User: What is the target, and what is its binding site like?

Model: It is a nucleotidyltransferase family protein. The site spans helices, strands and loops, mixing aromatic and aliphatic side chains with polar and charged ones.

User: Here is the target sequence: MSLPEWTSQGLLPPGRHTGTMDDVHDRCVIGAPNTARRQELFGSLITFTELAKRIIGPCQLWVDGGFVTAKAHAPFDVDVVIKPGSWDHLRSYTGRERDRVFGMLTLQDVVVGEPLYLGFERIQPLAGELDAFLCYPGQDDVWHDTWSAVKGDDGEIIEGAVKGYIEVAL

And here is the starting design, a 63-residue minibinder: MSRKEYLRIMNTLLFEIMMLRKKRKDSDDDDVKEKEEKLVKEASKITNDFFGTNDGYEFVSKV

This is the structural model for those sequences.
Amino acid sequence: MSLPEWTSQGLLPPGRHTGTMDDVHDRCVIGAPNTARRQELFGSLITFTELAKRIIGPCQLWVDGGFVTAKAHAPFDVDVVIKPGSWDHLRSYTGRERDRVFGMLTLQDVVVGEPLYLGFERIQPLAGELDAFLCYPGQDDVWHDTWSAVKGDDGEIIEGAVKGYIEVAL
Amino acid sequence: MSRKEYLRIMNTLLFEIMMLRKKRKDSDDDDVKEKEEKLVKEASKITNDFFGTNDGYEFVSKV
Repeated sequence: MSLPEWTSQGLLPPGRHTGTMDDVHDRCVIGAPNTARRQELFGSLITFTELAKRIIGPCQLWVDGGFVTAKAHAPFDVDVVIKPGSWDHLRSYTGRERDRVFGMLTLQDVVVGEPLYLGFERIQPLAGELDAFLCYPGQDDVWHDTWSAVKGDDGEIIEGAVKGYIEVAL
Repeated sequence: MSRKEYLRIMNTLLFEIMMLRKKRKDSDDDDVKEKEEKLVKEASKITNDFFGTNDGYEFVSKV
């Protein structure tokens, strides 16, 4: 199934658009500016999808960020949220399994009396090329709203503007 | 705090909470219990403060 065309604003029309990784490549790499940079990011995204399948198992991936636009500015990373097919399976992880999941996610120091990770405010996976999250139980609407929001050139949310993002089944 | 910052913080906190809950099921370790309860309280407070609500504990409890 192909993804919709970019709007005149270089955005996907509102909605969660189901596509394959080939569709993502066609729209967000071939069909967008800064193809060389986007090809690098796509390579990291492919690697991430293979890790997600191996480590987490069946899941949905919601893909967004500047990578999922046709704006002239080259994207820095790819924004992804993972929706696991089974939370019970993930909750059973211990030791290395747990550590591997943790290593796929963006980690940010938490102000809970003291930082969780010394020396870093934020660590992003794949050398910073992914900004990666889990969609925890109860968070579906929050992620839908967040991935639907439109950011202006100053990085601030534009009230009343809505865009689309991509869903990939893994 | 932006929504994205909130989500990044929660991404880390909720994963740690989920793992601590698994440890609690496997053992009766007071240190694990205390850490889990402290993180749940803090994640609930962060959620309540961000949204201006009082249902953060119920949200965090689903993890």

How do they meet?

Model: All structures and effects on binding here are computed, judged from a model's assessment of the interface rather than measured. The binder's first helix supplies most of the contact, running from the target's Phe133 and Trp147, past Tyr136, to Arg91 and Arg98. Each trial makes replacements in the baseline, the best design so far.

User: What does K62A do?

Model: Predicted binding is essentially unchanged, so the baseline stays. Binder Lys62, in the third helix, hydrogen-bonds to target Arg91 through its backbone. Alanine keeps that bond, which may be why losing the long side chain matters little.

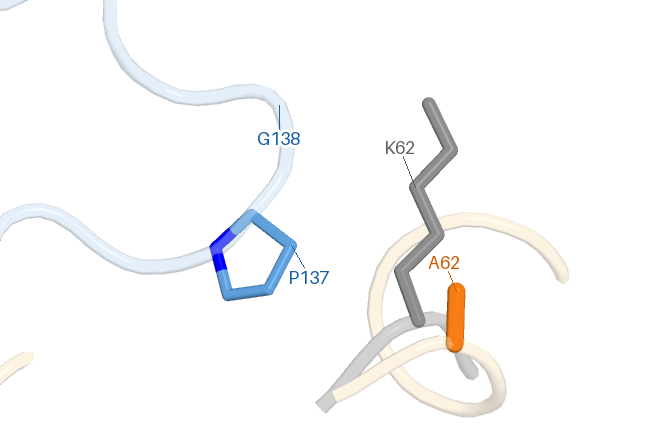
K62A near target Pro137 and Gly138, with the old side chain in gray, the new one in orange and target residues in blue. Here and below, any dashes link polar atoms that lie close in one sampled model; some don't hold up in repeat predictions, and the text doesn't count them.

User: What about N11F+F15L?

Model: The pair comes out far behind in the prediction and is dropped. In the first helix, binder Asn11 hydrogen-bonds to the backbone of target Thr106, Ala132 and Leu134, while binder Phe15 rests against target Arg98, Val101 and Phe102. The variant cannot be placed reliably. Phenylalanine cannot make asparagine's side-chain bonds, and leucine offers less surface than a ring, so either could be responsible.

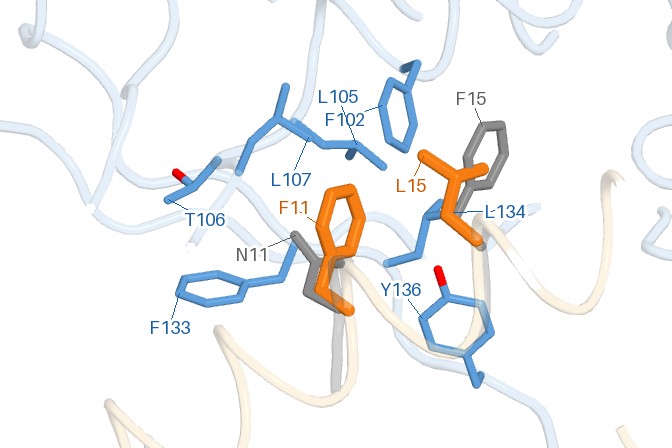
N11F+F15L laid onto the earlier pose, with target Phe102, Thr106, Leu134 and Tyr136.

User: And K22S+V63D?

Model: These are expected to hurt, and neither is kept. Binder Lys22 lies against target Ser92 and Thr94, and the binder's terminal Val63 against target Tyr136. The variant's position is uncertain, but serine may be too short to reach, or aspartate too polar for an aromatic neighbor.

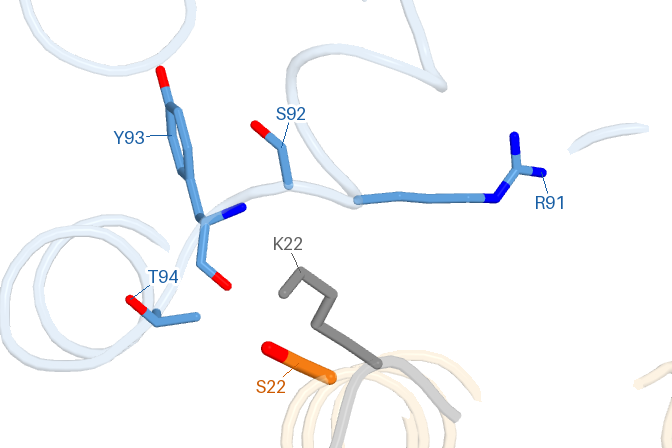
K22S overlaid on the earlier pose, beside the target stretch from Arg91 to Thr94.

User: How does N11W+L13V fare?

Model: It is predicted to bind much more weakly and is discarded. Tryptophan puts a bulky ring where binder Asn11 bonds to the target's backbone, and valine shortens binder Leu13, which touches target Val110. No dependable arrangement emerges, so crowding is only a plausible explanation.

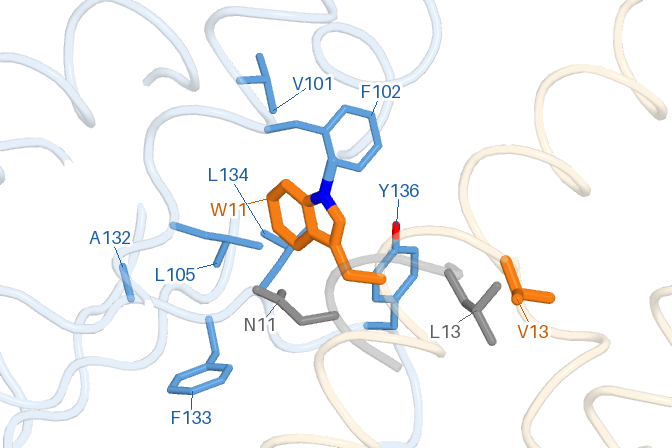
N11W+L13V with target Phe102, Ala132, Phe133 and Leu134.

User: What happens with I9L+L14V?

Model: Predicted binding is reduced, and the baseline holds. Binder Ile9 meets target Gln108 and Val110, and binder Leu14 meets target Tyr136. Both replacements stay hydrophobic, yet the binder's placement becomes unclear. Shape may matter here, or valine may suit the helix less well.

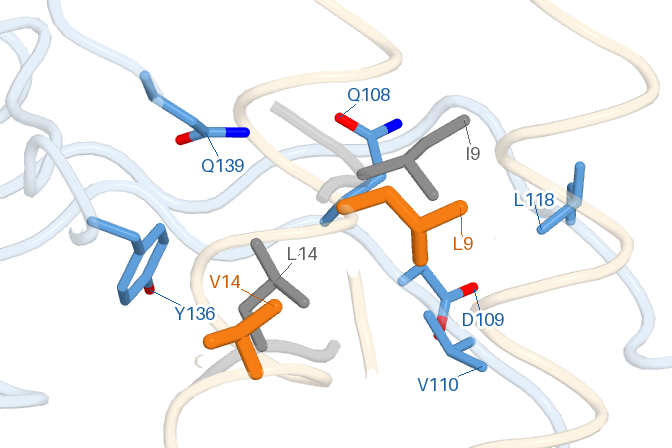
I9L+L14V with target Gln108, Val110 and Tyr136.

User: What does M19F do?

Model: It is predicted to bind more tightly and becomes the baseline. Binder Met19, in the first helix, touches target Arg98, whereas phenylalanine also reaches target Arg91 and Tyr93. A broad, rigid ring probably fits better among the tyrosine and the long arginine side chains. Nearby, binder Phe15 gains contact with target Leu105, while binder Lys22 loses target Thr94.

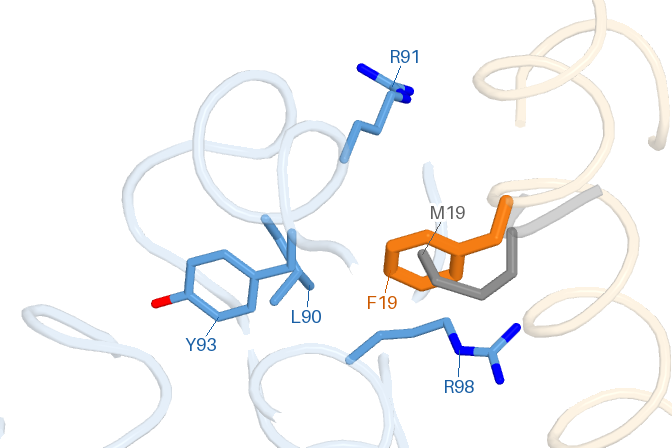
M19F among target Leu90, Arg91, Tyr93 and Arg98.

User: How about L7M+M10Y?

Model: Predicted binding is sharply reduced, so both are left out. Binder Leu7 sits against target Val142, Trp143 and Thr146, and methionine loses the threonine. Binder Met10 only grazes target Tyr136, while tyrosine hydrogen-bonds to target Gln139. Other contacts appear too, but binder Lys4 leaves target Phe133 and Trp147, suggesting that the new bonds come at the cost of the helix's fit.

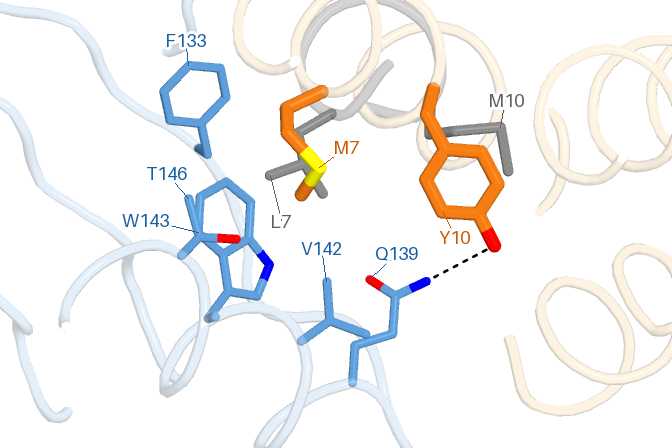
L7M+M10Y with target Gln139, Val142, Trp143 and Thr146.

User: And E5H+N11W?

Model: This trial falls far behind in the prediction and is set aside, with no trustworthy placement. Binder Glu5 has no steady target contact to lose. Suspicion therefore falls on replacing binder Asn11 and its bonds to the target's backbone, though the pair does not isolate that.

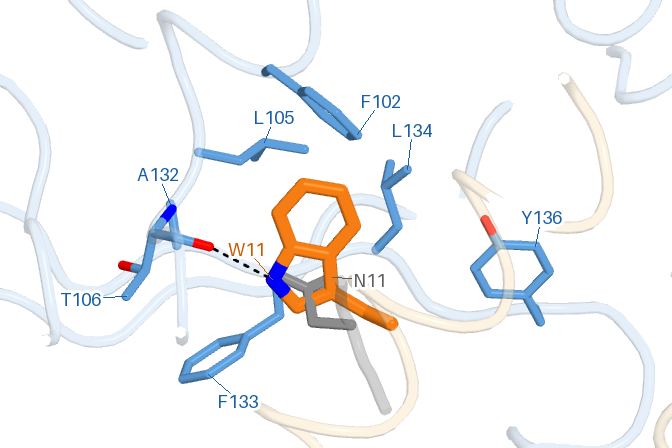
N11W with target Thr106, Ala132, Phe133 and Leu134.

User: What comes of K4F+E42I?

Model: It comes out about level in the prediction, leaving the baseline in place. Binder Lys4 forms salt bridges with target Asp79 and Asp131 and lies along Phe133 and Trp147. Phenylalanine gives up the bridges but keeps the aromatic neighbors. In the second helix, binder Glu42 skims target Val111, while isoleucine settles against target Val112. Gains and losses may cancel.

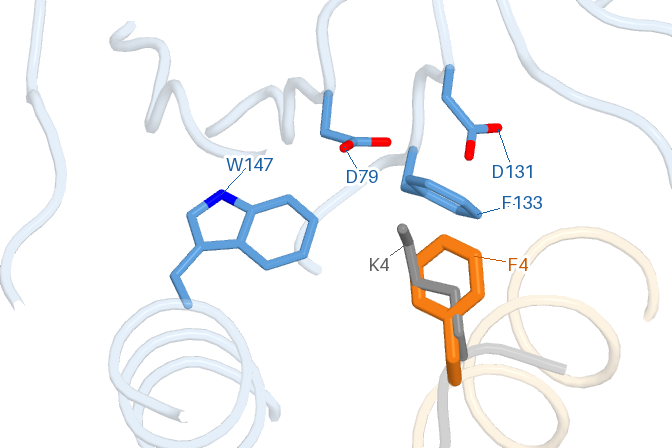
K4F with target Asp79, Asp131, Phe133 and Trp147.

User: What about I9S+N11Y?

Model: It is expected to hurt badly and is not adopted. Serine removes the hydrophobic bulk that binder Ile9 offers target Val110, and tyrosine puts a large ring in place of binder Asn11. Either could spoil the fit, but the modelled complex is too uncertain to tell.

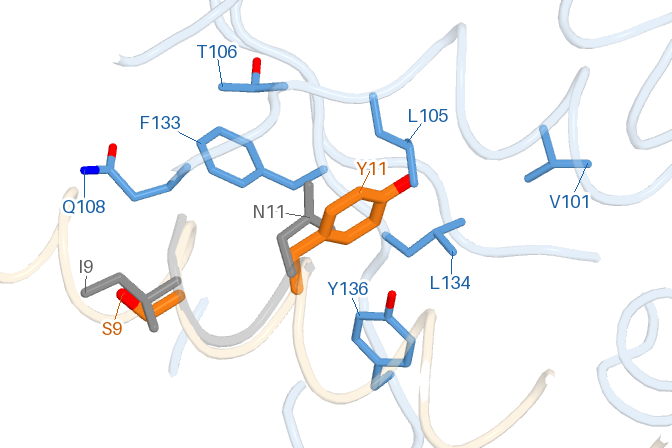
I9S+N11Y superimposed on the earlier pose, with target Thr106, Gln108, Phe133 and Leu134.

User: How does K4Y+L13F do?

Model: It is predicted to bind more weakly, so the baseline stands. Binder Tyr4 trades the salt bridges for hydrogen bonds to the same target aspartates, and touches target Phe133, Thr146 and Trp147. Binder Phe13 loses leucine's contact with target Val110 and only brushes Val112. Binder Asn11 also loses bonds to target Thr106 and Ala132, which may contribute.

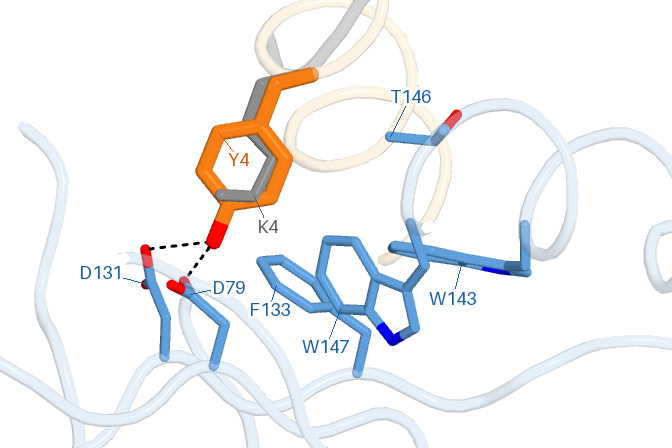
K4Y with target Asp79, Asp131, Phe133, Thr146 and Trp147.

User: And F59S+V63Y?

Model: That pair comes out behind in the prediction and is dropped. Binder Phe59, in the third helix, covers target Gly138 and Gln139, while serine makes no lasting contact. Binder Tyr63 keeps valine's contacts and adds packing and a hydrogen bond with target Pro137. That gain may be too small to offset the missing ring.

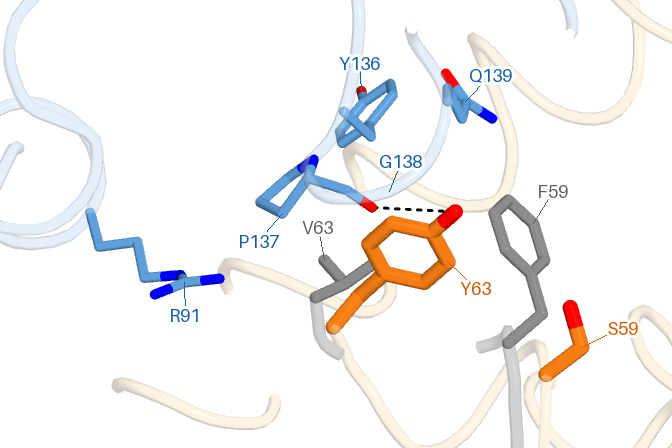
F59S+V63Y with target Arg91, Tyr136, Pro137, Gly138 and Gln139.

User: What happens with R3V+F15V?

Model: Predicted binding is greatly reduced, and neither is retained. Binder Arg3 leans on target Thr146, and binder Phe15 nestles among target Val101, Phe102, Leu105 and Leu134. The variant has no clear binding position. Valine probably underfills that hydrophobic pocket, although R3V may share the blame.

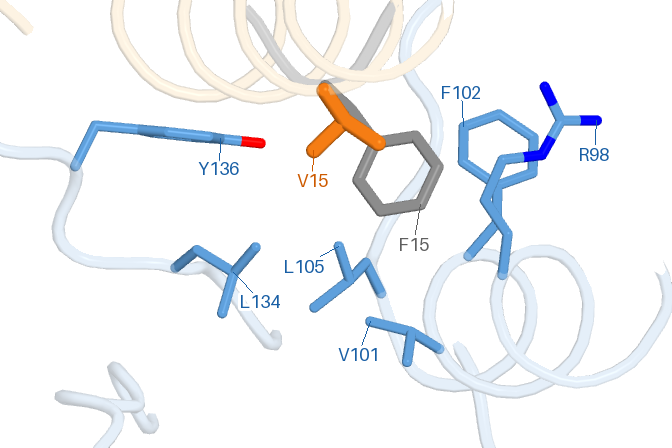
F15V laid onto the earlier pose, among target Val101, Phe102, Leu105 and Leu134.

User: What does E5F do?

Model: Predicted binding stays about the same, and so does the baseline. Unlike binder Glu5, phenylalanine makes steady contact with target Gln108, but a ring against this polar loop residue apparently adds little.

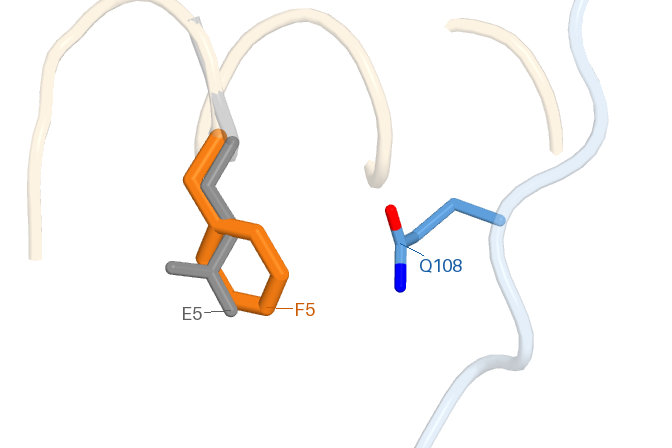
E5F beside target Gln108.

User: How about S2T+K4F?

Model: It comes out ahead in the prediction, and both replacements join M19F in the baseline. Neither serine nor threonine at binder position 2 steadily touches the target. Binder Phe4 loses lysine's salt bridges, keeps target Phe133 and Trp147, and adds Trp143 and Thr146. Fuller aromatic packing is a plausible reason, but K4F brought no predicted gain alongside E42I, so it cannot take sole credit.

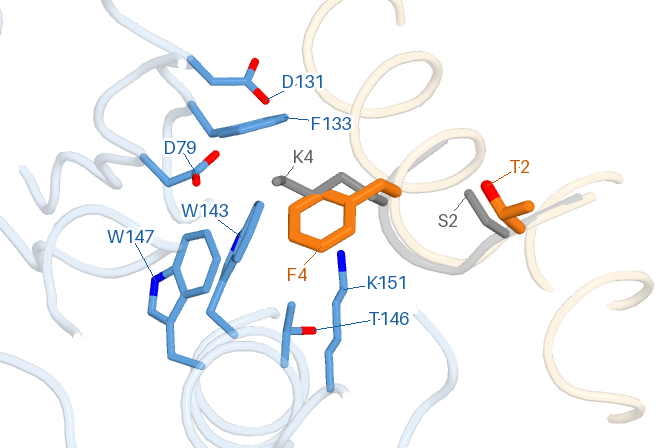
S2T+K4F with target Phe133, Trp143, Thr146 and Trp147.

User: And R3N+K62Q?

Model: Predicted binding is improved, and both are carried forward. Binder position 3 shifts its contact from target Thr146 to Val142, while position 62 loses its backbone bond to target Arg91 and hardly meets it. Binder Met18 gains target Tyr136, and binder Asn11 loses its bond to target Thr106. These contacts do not clearly explain the gain.

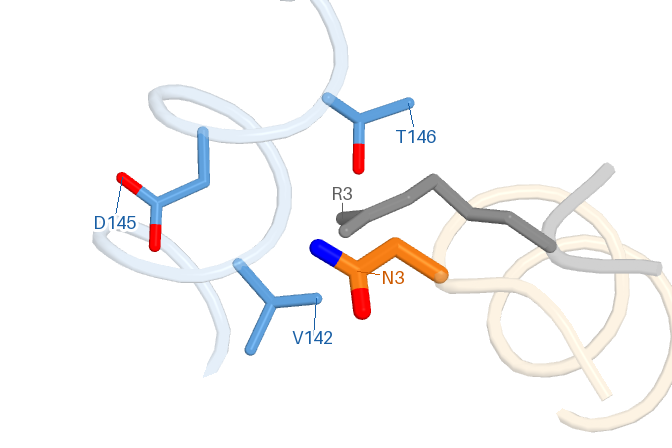
R3N near target Val142, Asp145 and Thr146.

User: What comes of F15W?

Model: It is expected to hurt, so binder Phe15 stays. Tryptophan still meets target Arg98, Val101 and Phe102, but touches Leu134 in place of Leu105. Binder Ile9 loses target Val110, and binder Phe19 loses target Tyr93, suggesting that the larger ring nudges the helix out of position.

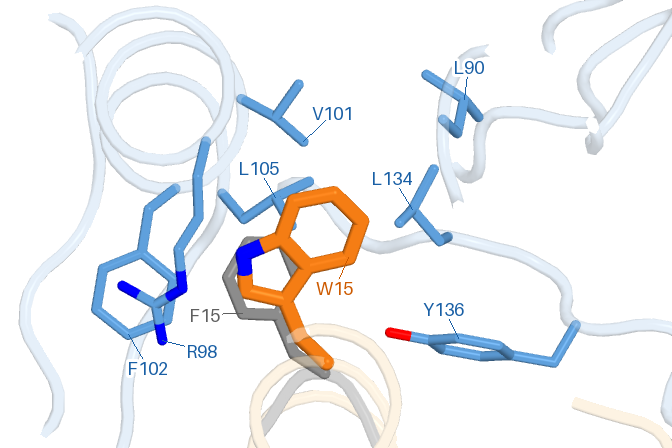
F15W among target Arg98, Val101, Phe102, Leu105 and Leu134.

User: How does D31E+D55K fare?

Model: Predicted binding is effectively unchanged, and the baseline remains. Binder position 31, in the second helix, and position 55, in a loop, make no steady target contact before or after, which probably explains why even a charge reversal is tolerated.

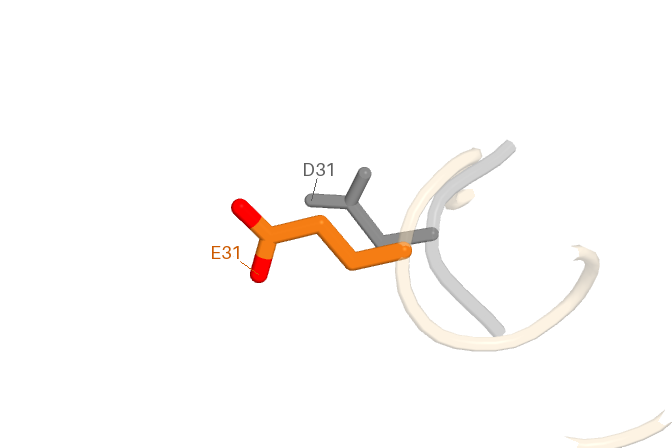
D31E, with no target residue close enough to be drawn.

User: What about N3T+L14Y?

Model: It is predicted to bind far more weakly and is not kept. Binder Asn3 touches target Val142, and binder Leu14 sits against target Tyr136. Tyrosine may be too bulky there, but the variant cannot be positioned with confidence, and the two effects cannot be separated.

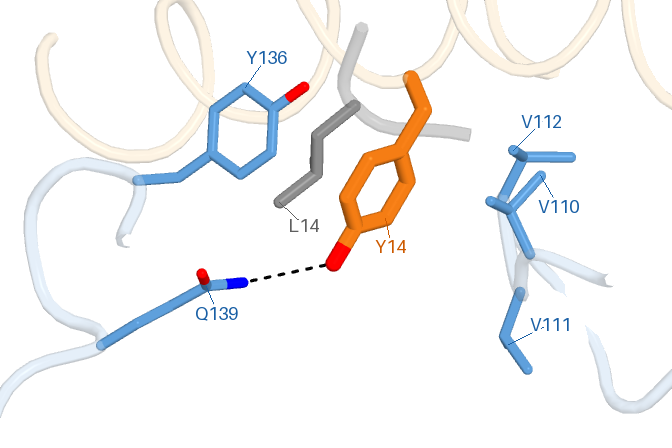
L14Y with target Val110, Val112, Tyr136 and Gln139.

User: Which design is best overall?

Model: The one carrying S2T+R3N+K4F+M19F+K62Q. It comes out far ahead of the start in the prediction, with a confidently modelled interface.

Its sequence is: MTNFEYLRIMNTLLFEIMFLRKKRKDSDDDDVKEKEEKLVKEASKITNDFFGTNDGYEFVSQV

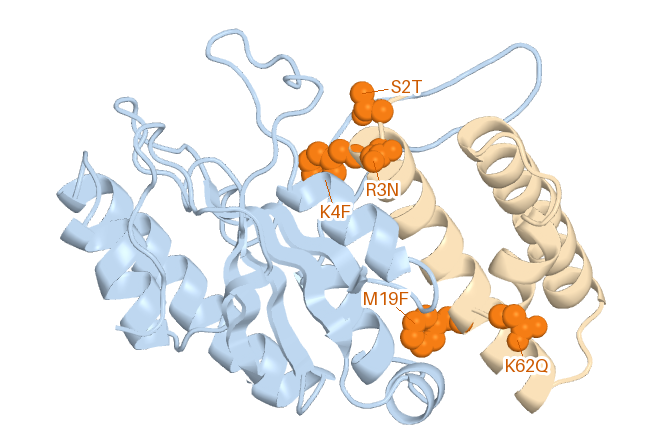
The whole final complex, with the target in pale blue, the binder in pale orange and side chains that differ from the start as orange spheres.

User: So what does this target want from a binder?

Model: The predictions favor a largely hydrophobic face on the first helix, with a small polar residue at its center. That residue is binder Asn11, which bonds to the backbone of target Leu134. Every trial placing an aromatic ring there falls far behind, though each includes a second replacement.

Phenylalanine is favored at binder position 19, against target Tyr93 and Arg98, and is the only gain traced to a single replacement. It is also favored at position 15, among target Val101, Phe102 and Leu105, where tryptophan lowers predicted binding and pairs containing leucine or valine lower it greatly. Binder Phe4 appears to suit target Phe133, Trp143 and Trp147, although its gain comes together with Thr2, just as Asn3 and Gln62 are supported only as a pair.

On paired evidence, the predictions also favor keeping the binder's aliphatic Leu7, Ile9 and Leu14, along with Phe59 and Val63 near its end. They give no reason to add contacts for their own sake, and they argue against bulky rings at position 11 or a change of size at positions 14 and 15.